Substitutions in a nanobody against a bacterial cold-shock protein

The surface this nanobody covered on its target, a bacterial cold-shock protein, was a sheet of exposed aromatic side chains bordered by a short helix and loops rich in charged residues. Nothing was measured at the bench, so all structures and outcomes here are computed predictions.

Target sequence: MSKEQGVVKWFNDAKGFGFIQRETGEDVFVHFRAIQGEGYRSLKEGQAVEFVVTTGDKGLQAEEVTKL

Starting nanobody: QVQLVESGGGLVQPGGSLRLSCVASGFTSSTYLIVTYGWFRQAPGKEREGLSRITADDDGVTSYSDSVKGRFTISRDNAKNTVYLQMNSLKPEDTAVYYCARIEIRYVTPESSDYWGQGTQVTVSS

Co-folded model of the target and the binder:
């Protein structure tokens, strides 16, 4: 699967989820489990990210999310 | 009724260890929910701080704040519906009320339901 770039639209740090605005297409759900790296695995509004969009059993989601 | 109950708090000297437990009861499984358990703390005069979290699926993905990474460990025992926080190398700055939380996210319409325990006091006294 090819990686995309996008910008975090919002992320609720306490709850561990948010949405990424894609260059094209619908905004995509991101859960903290998909964020690469150590620490609290959190994102901030406006953060540039690289990711893969997958279709899970619950719909579209971002995976392998890396902060740029 | 759904319930989270923390235990294991108390008074400990600096450098000591404590293990907190959070027993979850009454919750219904659903394939349409993403479930995460987390530990939070709140010291007097400070905002509540997220410390660690673990997904409730078979993968058990964990996350730690920089303030506790390397000292605290979150884990689950599915058979006992229990989440643990092992706290090592405790410091006076760790003194707070510690809360367990269960966060349920309904993926299709990303709304969440948050459930909180009553809290357990941890005091690290030098």
């Amino acid at each position: 699967m090819s990686k995309e770039q996008g910008v975090v639209k919002w992320f609720n740090d306490a709850k561990g989820f948010g949405f990424i605005q894609r260059e094209t297409g619908e905004d995509v759900f991101v859960h903290f489990r998909a964020i690469q790296g150590e620490g609290y695995r959190s994102l901030k509004e406006g953060q540039a990210v690289e990711f893969v969009v997958t279709t899970g059993d619950k719909g579209l989601q971002a995976e392998e999310v890396t902060k740029l | 009724q759904v319930q989270l109950v923390e235990s294991g708090g108390g008074l400990v000297q600096p450098g000591g260890s404590l293990r907190l437990s959070c027993v979850a009861s009454g919750f219904t499984s659903s394939t349409y929910l993403i479930v995460t358990y987390g530990w939070f703390r709140q010291a007097p005069g400070k905002e509540r701080e997220g410390l660690s979290r673990i997904t409730a699926d078979d993968d058990g993905v964990t996350s730690y704040s920089d303030s506790v990474k390397g000292r605290f460990t979150i884990s689950r025992d599915n058979a006992k519906n229990t989440v643990y926080l092992q706290m090592n190398s405790l410091k006076p700055e760790d003194t707070a009320v510690y809360y367990c939380a269960r966060i349920e996210i309904r993926y299709v319409t990303p709304e969440s339901s948050d459930y909180w325990g009553q809290g357990t006091q941890v005091t690290v006294s030098s």

Numbering runs sequentially along each chain and follows no antibody scheme. At the start, the binder's CDR1 lay near target H31, CDR2 and the adjoining framework covered target F32, R33 and Y40, and CDR3 stretched from target K15 across the sheet to K58.

With Y107P in CDR3, the binder was expected to bind more tightly than the starting design. The tyrosine had touched target F29, K58, G59 and Q61 and hydrogen-bonded to the backbone of L60. Proline kept only F29 and K58, while binder T55 gained target R33 and binder P110 gained target F17. Proline restricts the backbone, so a better-shaped loop may have outweighed the lost contacts. This mutant became the best design so far.

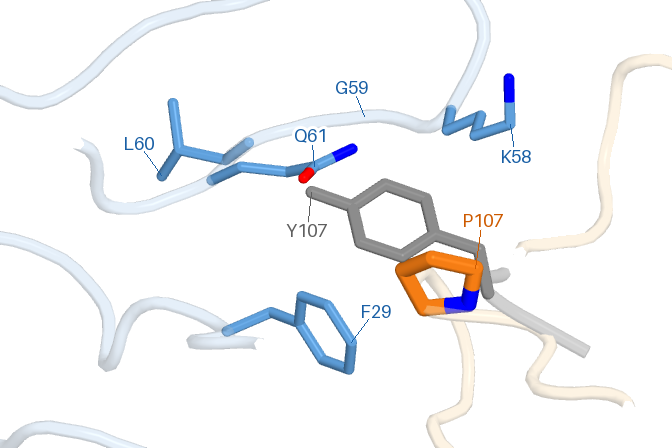
Y107P beside target F29, K58, G59, L60 and Q61, with the old side chain gray, the new one orange and target residues blue. These views use one predicted model apiece and draw its polar contacts as dashes; the discussion ignores those that don't recur across predictions.

Once the binder acquired I105Y in CDR3, the complex was predicted to be less stable than with the best design so far. Either side chain rested against target F17 and F29, but with tyrosine, binder P107 lost target F29 and binder P110 lost target W10 and F17. The larger ring probably displaced the rest of the loop. Isoleucine stayed.

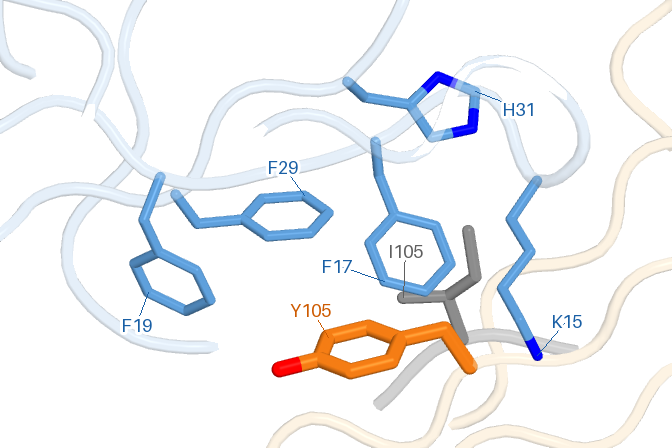
I105Y among target F17, F19 and F29.

For D59T in CDR2, predicted binding was about unchanged. The aspartate had only grazed target R33 in the best design so far, and threonine made no lasting contact. That charge apparently contributed little, and the substitution was not kept.

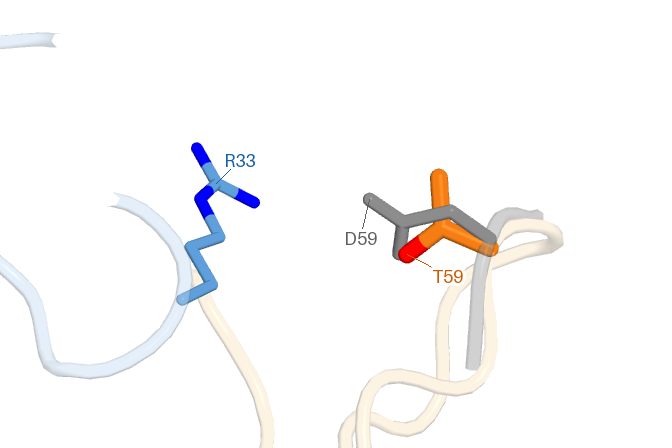
D59T near target R33.

With T36K in CDR1 and I103L in CDR3, the binder was expected to bind far less tightly. Binder T36 had hydrogen-bonded to target H31 and touched F32, while binder I103 lay against target K15. The mutant could not be placed reliably, leaving no new contacts to interpret. A lysine near target K15 might be repelled, but neither substitution was tested alone. Both were dropped.

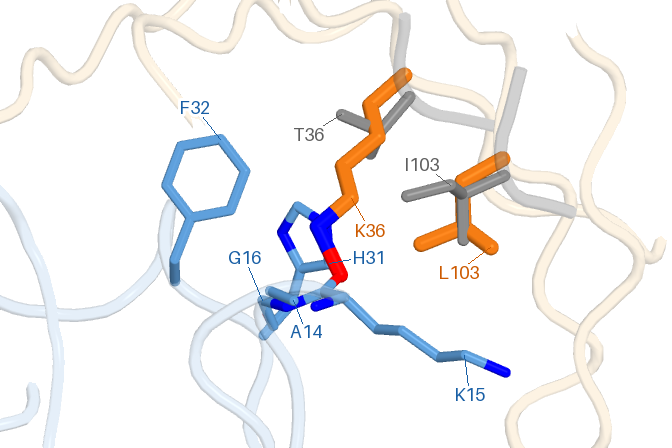
T36K and I103L with target K15, H31 and F32.

When the binder took on V61L in CDR2, the modelled complex was less stable. Leucine met target R33 and R41 just as valine had, although binder T55 lost its contact with target R33. The longer side chain may have crowded that corner, and valine was retained.

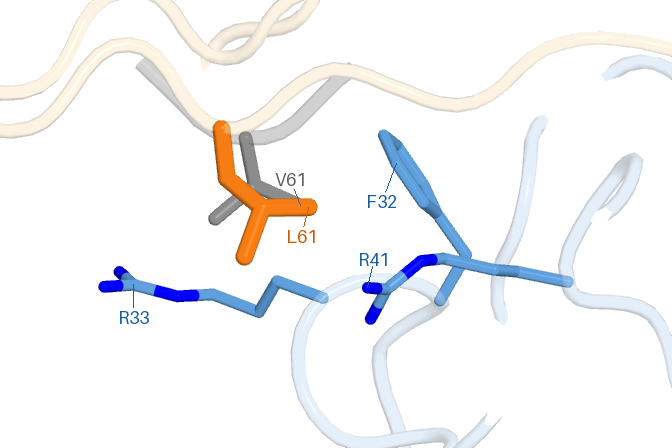
V61L with target F32, R33 and R41.

For P107L, computed binding deteriorated relative to the best design so far. Leucine still reached target F29 and K58, but binder T31 lost a backbone hydrogen bond to that lysine, binder I34 parted from it too, and binder S63 lost target R41. This suggests that proline offered a backbone shape as well as a nonpolar surface. It stayed in place.

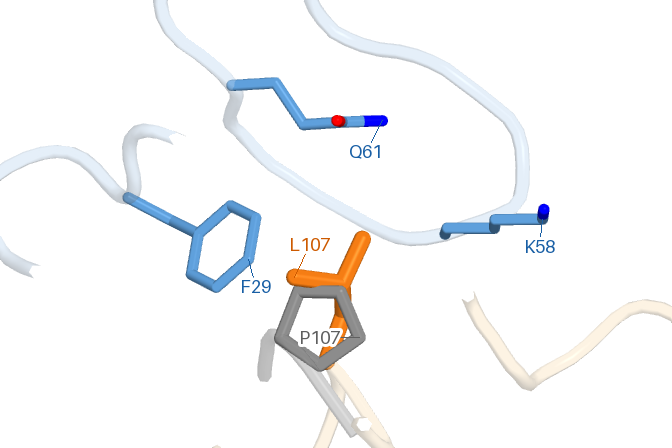
P107L with target F29, K58 and Q61.

With T36F, the binder was expected to bind about as tightly as before. The ring gave up threonine's hydrogen bond to target H31, kept F32 and reached K15 and G16. Meanwhile binder P110, S112 and D114 lost close contact with target W10, F17 and K15, respectively. Gains and losses seemed to cancel, and the mutant was set aside.

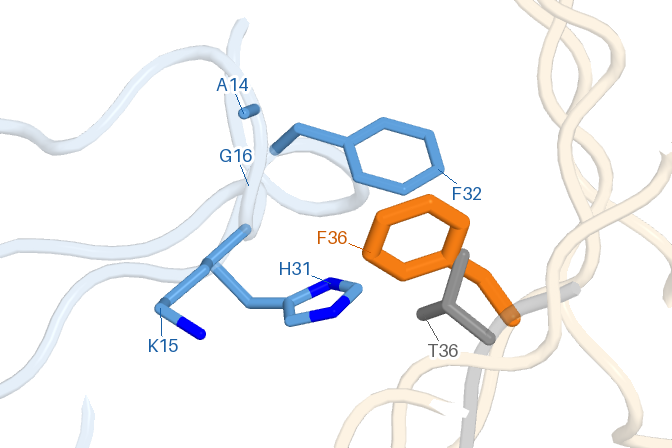
T36F with target K15, G16, H31 and F32.

Given T55F in CDR2 and S112W in CDR3, the complex was predicted to be less stable. Phenylalanine traded threonine's contact with target F32 for H31 while keeping R33. Tryptophan kept target F17 and added W10, but lost serine's hydrogen bond to K15. Binder V108 gained target K58, and binder P110 lost target W10 and F17. The rings may have displaced more than they added, though their effects could not be separated. Neither was kept.

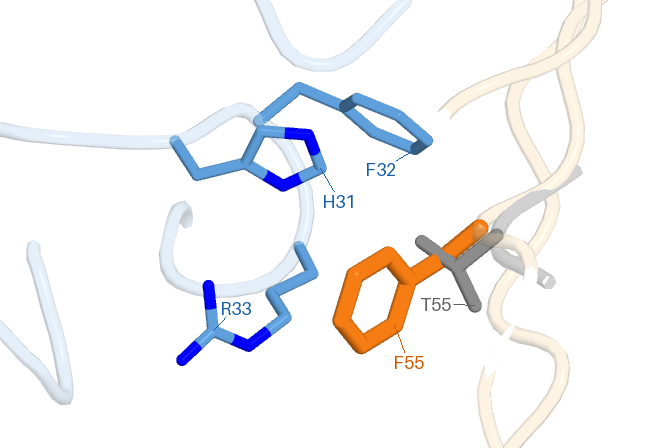
T55F with target H31, F32 and R33.

For T36D, predicted binding improved. Aspartate kept the hydrogen bond to target H31 but left F32, while binder R53 and T55 lost contact with target Y40 and R33, respectively. The contacts alone did not explain the gain. A carboxylate may be a better partner for the histidine, and its charge may suit a patch near target K15. T36D joined Y107P in the best design so far.

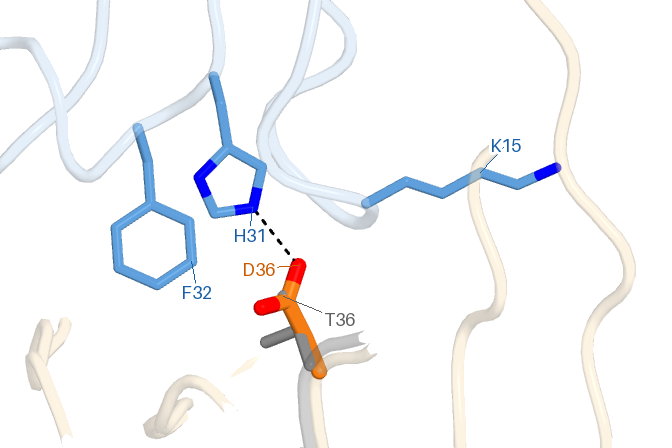
T36D with target K15, H31 and F32.

With D36W and the CDR3 substitution P110I, the binder was expected to bind far less tightly. Tryptophan spread over target A14, K15, G16 and F32 and hydrogen-bonded to the K15 backbone, but the bond to H31 was gone. Isoleucine kept target W10 and F19 and lost F29. Binder F40, S112 and D114 also lost contacts, while R53 and T55 gained some. Removing the aspartate plausibly hurt, but either substitution could have been responsible, and both were discarded.

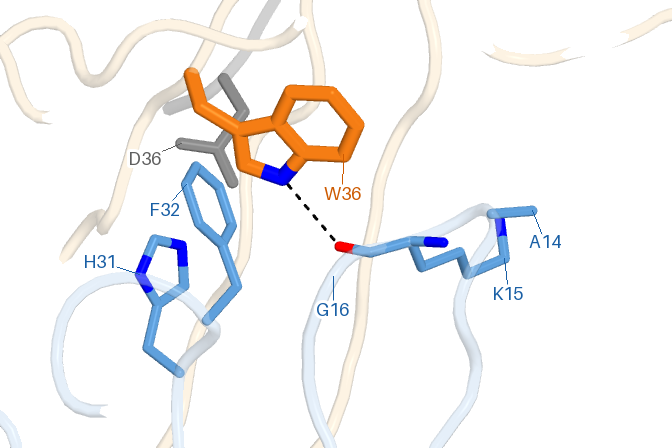
D36W with target A14, K15, G16, H31 and F32.

Once the binder acquired L33D in CDR1 and the reversion P107Y, the modelled complex was less stable. Leucine had only brushed target K58, whereas aspartate formed a salt bridge with it, and tyrosine added target G59 to proline's contacts. Despite gains around target Y40 and R41, binder T31 and I34 lost their hold on target K58, and binder P110 left target F29. Tyrosine had already fared worse than proline here, so the worth of the salt bridge remained unknown. Neither was carried forward.

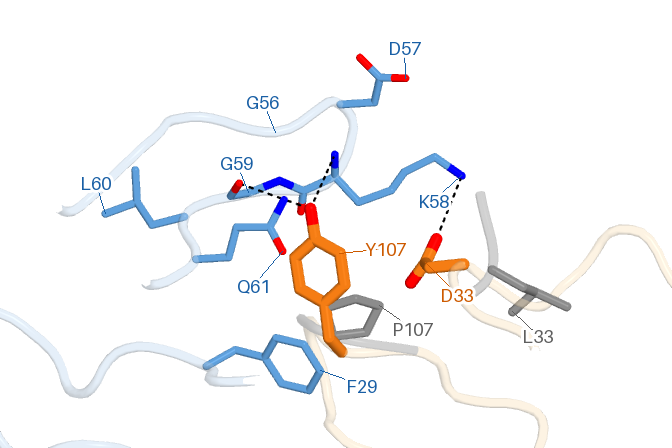
P107Y and L33D with target F29, K58 and G59.

For I105Y, now in the design carrying D36, computed binding deteriorated sharply. Tyrosine again met the same target residues as isoleucine, F17 and F29. Binder T31 lost its bond to target K58 and binder P110 lost target F29, despite gains at binder R53 and S63. In both backgrounds the ring seemed to disturb its neighbours, and I105 remained.

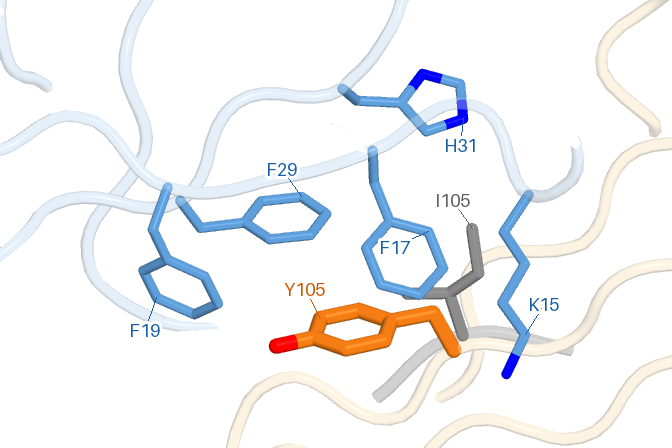
I105Y with target K15, F17, F19, F29 and H31.

With I34Y in CDR1, the binder was expected to bind much less tightly. Isoleucine had nestled against target F29, H31 and K58, but tyrosine reached only K58, and binder framework residue F40 lost target A14. The long, flat ring probably could not fit where the branched side chain sat, so isoleucine stayed.

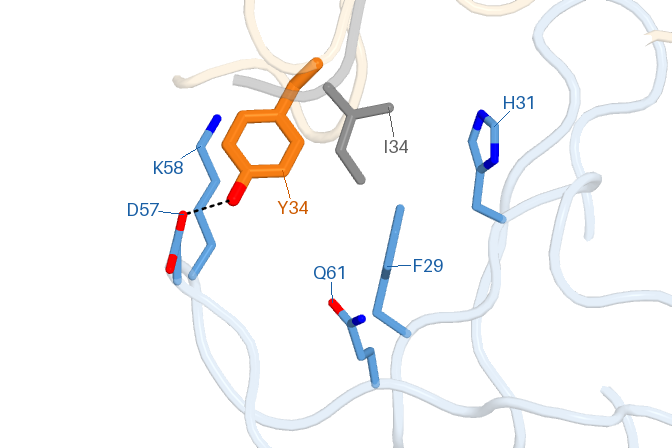
I34Y with target F29, H31 and K58.

When the binder took on D36F and the CDR2 substitution R53H, the complex was predicted to be far less stable. Aspartate had bonded to target H31, and arginine had hydrogen-bonded to the backbones of target D13 and R41 while leaning on F32. No dependable arrangement emerged for the mutant. Histidine is probably too short to bridge those sites, but its effect was not separated from the loss of the aspartate. The pair was dropped.

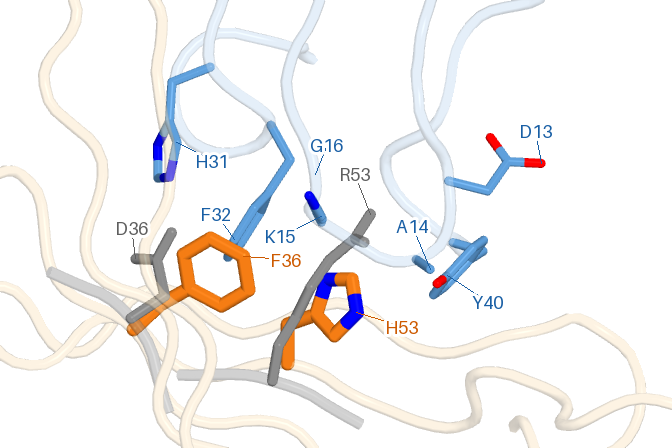
R53H and D36F with target D13, H31, F32 and Y40.

For I34Q, predicted binding fell far below that of the best design so far. The binder's position became uncertain, so nothing could be said about glutamine's contacts. A polar amide would presumably be a poor replacement for isoleucine against target F29, H31 and K58. Together with I34Y, this pointed to a need for both compact shape and nonpolar character, and I34 was retained.

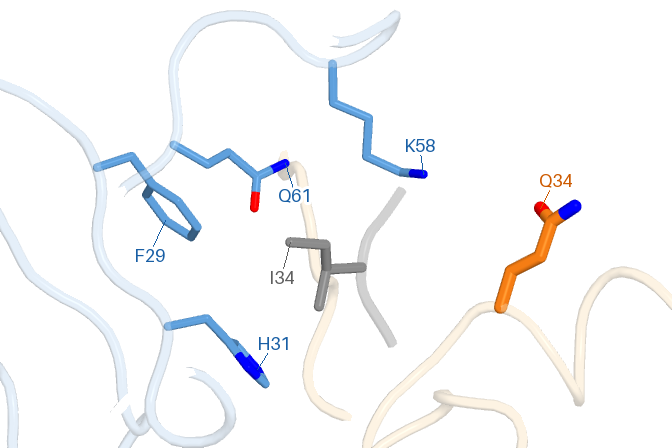
I34Q laid onto the earlier design's pose, with target F29, H31, K58 and Q61.

With T55V and S112K, the binder was expected to bind far less tightly. Valine, similar in shape to threonine, preserved the contact with target F32. Lysine still touched target F17, but replaced serine's hydrogen bond to target K15 with a positive charge close beside it. Binder P110 also lost target W10 and F29. Repulsion was the likeliest cause, although S112K was not tested alone. Neither was kept.

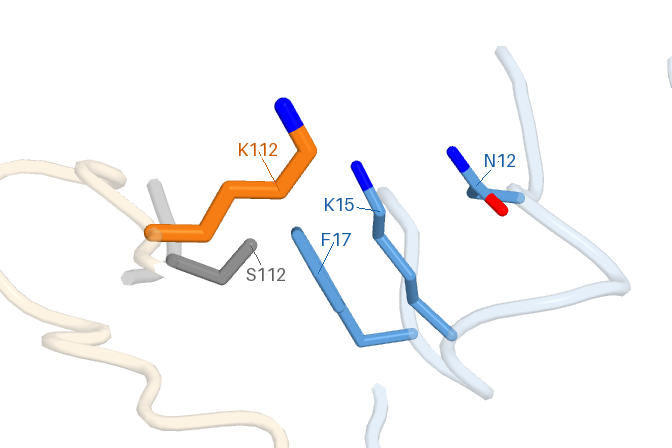
S112K with target N12, K15 and F17.

Given V61E and P107W, the modelled complex was much less stable. Glutamate stayed against target R33 and turned valine's contact with R41 into a salt bridge. Tryptophan added target G59, L60 and Q61 to proline's contacts and hydrogen-bonded to the L60 backbone. However, binder I34 lost target K58, as with every replacement of P107, and binder P110 lost target F29. The added contacts may have come at the expense of loop shape, though glutamate could also have hurt. Both were discarded.

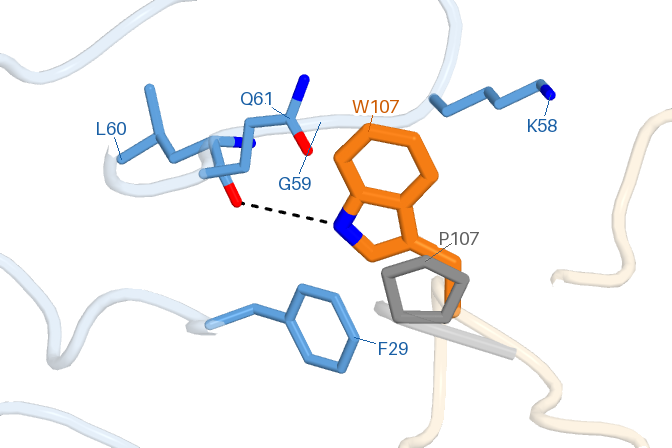
P107W with target F29, K58, G59, L60 and Q61.

For P110G with S112T, predicted binding improved. Proline had lain against target W10, F19 and F29, whereas glycine only skimmed W10, F17 and F19. Threonine kept serine's hydrogen bond to target K15 and its contact with F17, and also pressed against the lysine, which binder D114 ceased to do. Binder R53 and S63 gained contact with target Y40. Glycine may have let the loop settle while threonine's methyl group filled a gap, but neither could be credited alone. Both entered the best design so far.

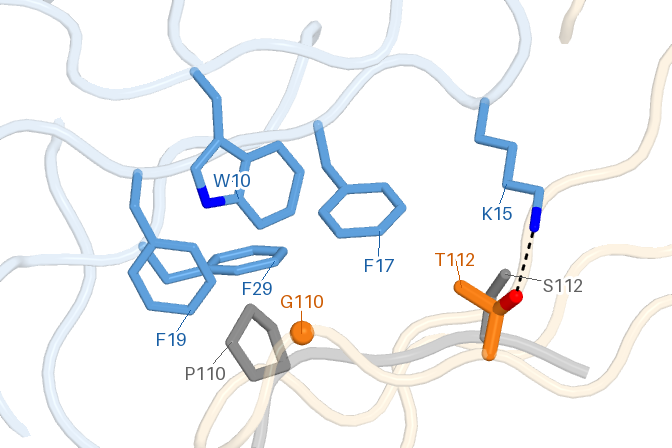
P110G and S112T with target W10, K15, F17, F19 and F29.

With T31Y in CDR1 and T62Y in CDR2, the binder was expected to bind about as tightly as before. Binder residue 31 bonded to target K58 through its backbone, which tyrosine also did, and binder residue 62 remained at the fringe of target F32 and R41. Binder S63 lost target F32. Neither side chain seemed to matter much, and the substitutions were not adopted.

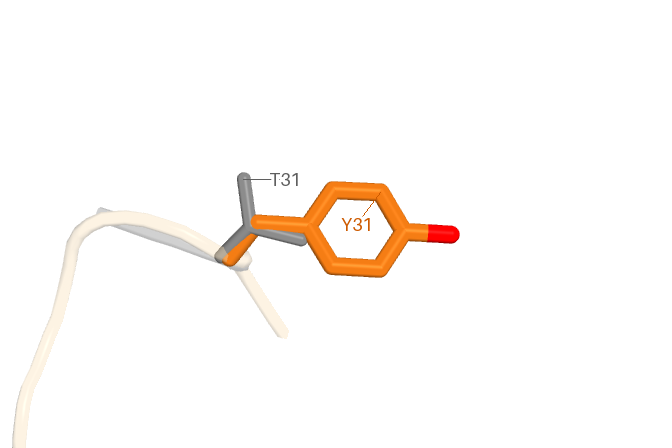
T31Y, with no target residue close enough to be drawn.

The best design overall carried T36D, Y107P, P110G and S112T. It was predicted to bind far better than the start, and its interface was modelled with confidence.

Final nanobody: QVQLVESGGGLVQPGGSLRLSCVASGFTSSTYLIVDYGWFRQAPGKEREGLSRITADDDGVTSYSDSVKGRFTISRDNAKNTVYLQMNSLKPEDTAVYYCARIEIRPVTGETSDYWGQGTQVTVSS

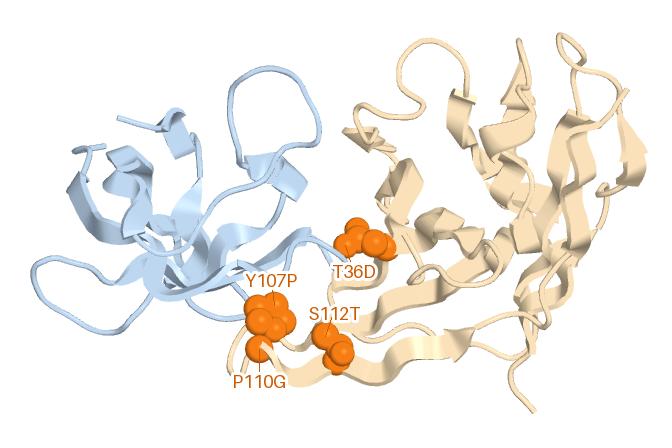
The whole final complex, with the target pale blue, the binder pale orange and side chains that differ from the start as orange spheres.

For this target, the predictions favored compact nonpolar side chains on the aromatic sheet, with binder I34 against target F29 and H31, and binder I105 against target F17 and F29. They preferred aspartate at binder position 36 to bond with target H31, and proline at binder position 107 beside target F29 and K58. Glycine at binder position 110 was favored together with threonine, a small hydrogen-bonding residue, at 112. Around the rim, binder R53 bonded to the target backbone, binder D57 and D59 paired with target R33, and binder D114 paired with target K15, although D59 appeared dispensable and the others were never varied alone.

The predictions went against tyrosine at binder positions 34 and 105, glutamine at 34, leucine at 61 and larger residues in place of P107. Mutants that included a lysine at binder position 36 or 112, both near target K15, also fared badly. Extra contacts from a bulky side chain were a poor guide, and the predictions generally favored modest side chains that appeared to leave their neighbours seated on the target.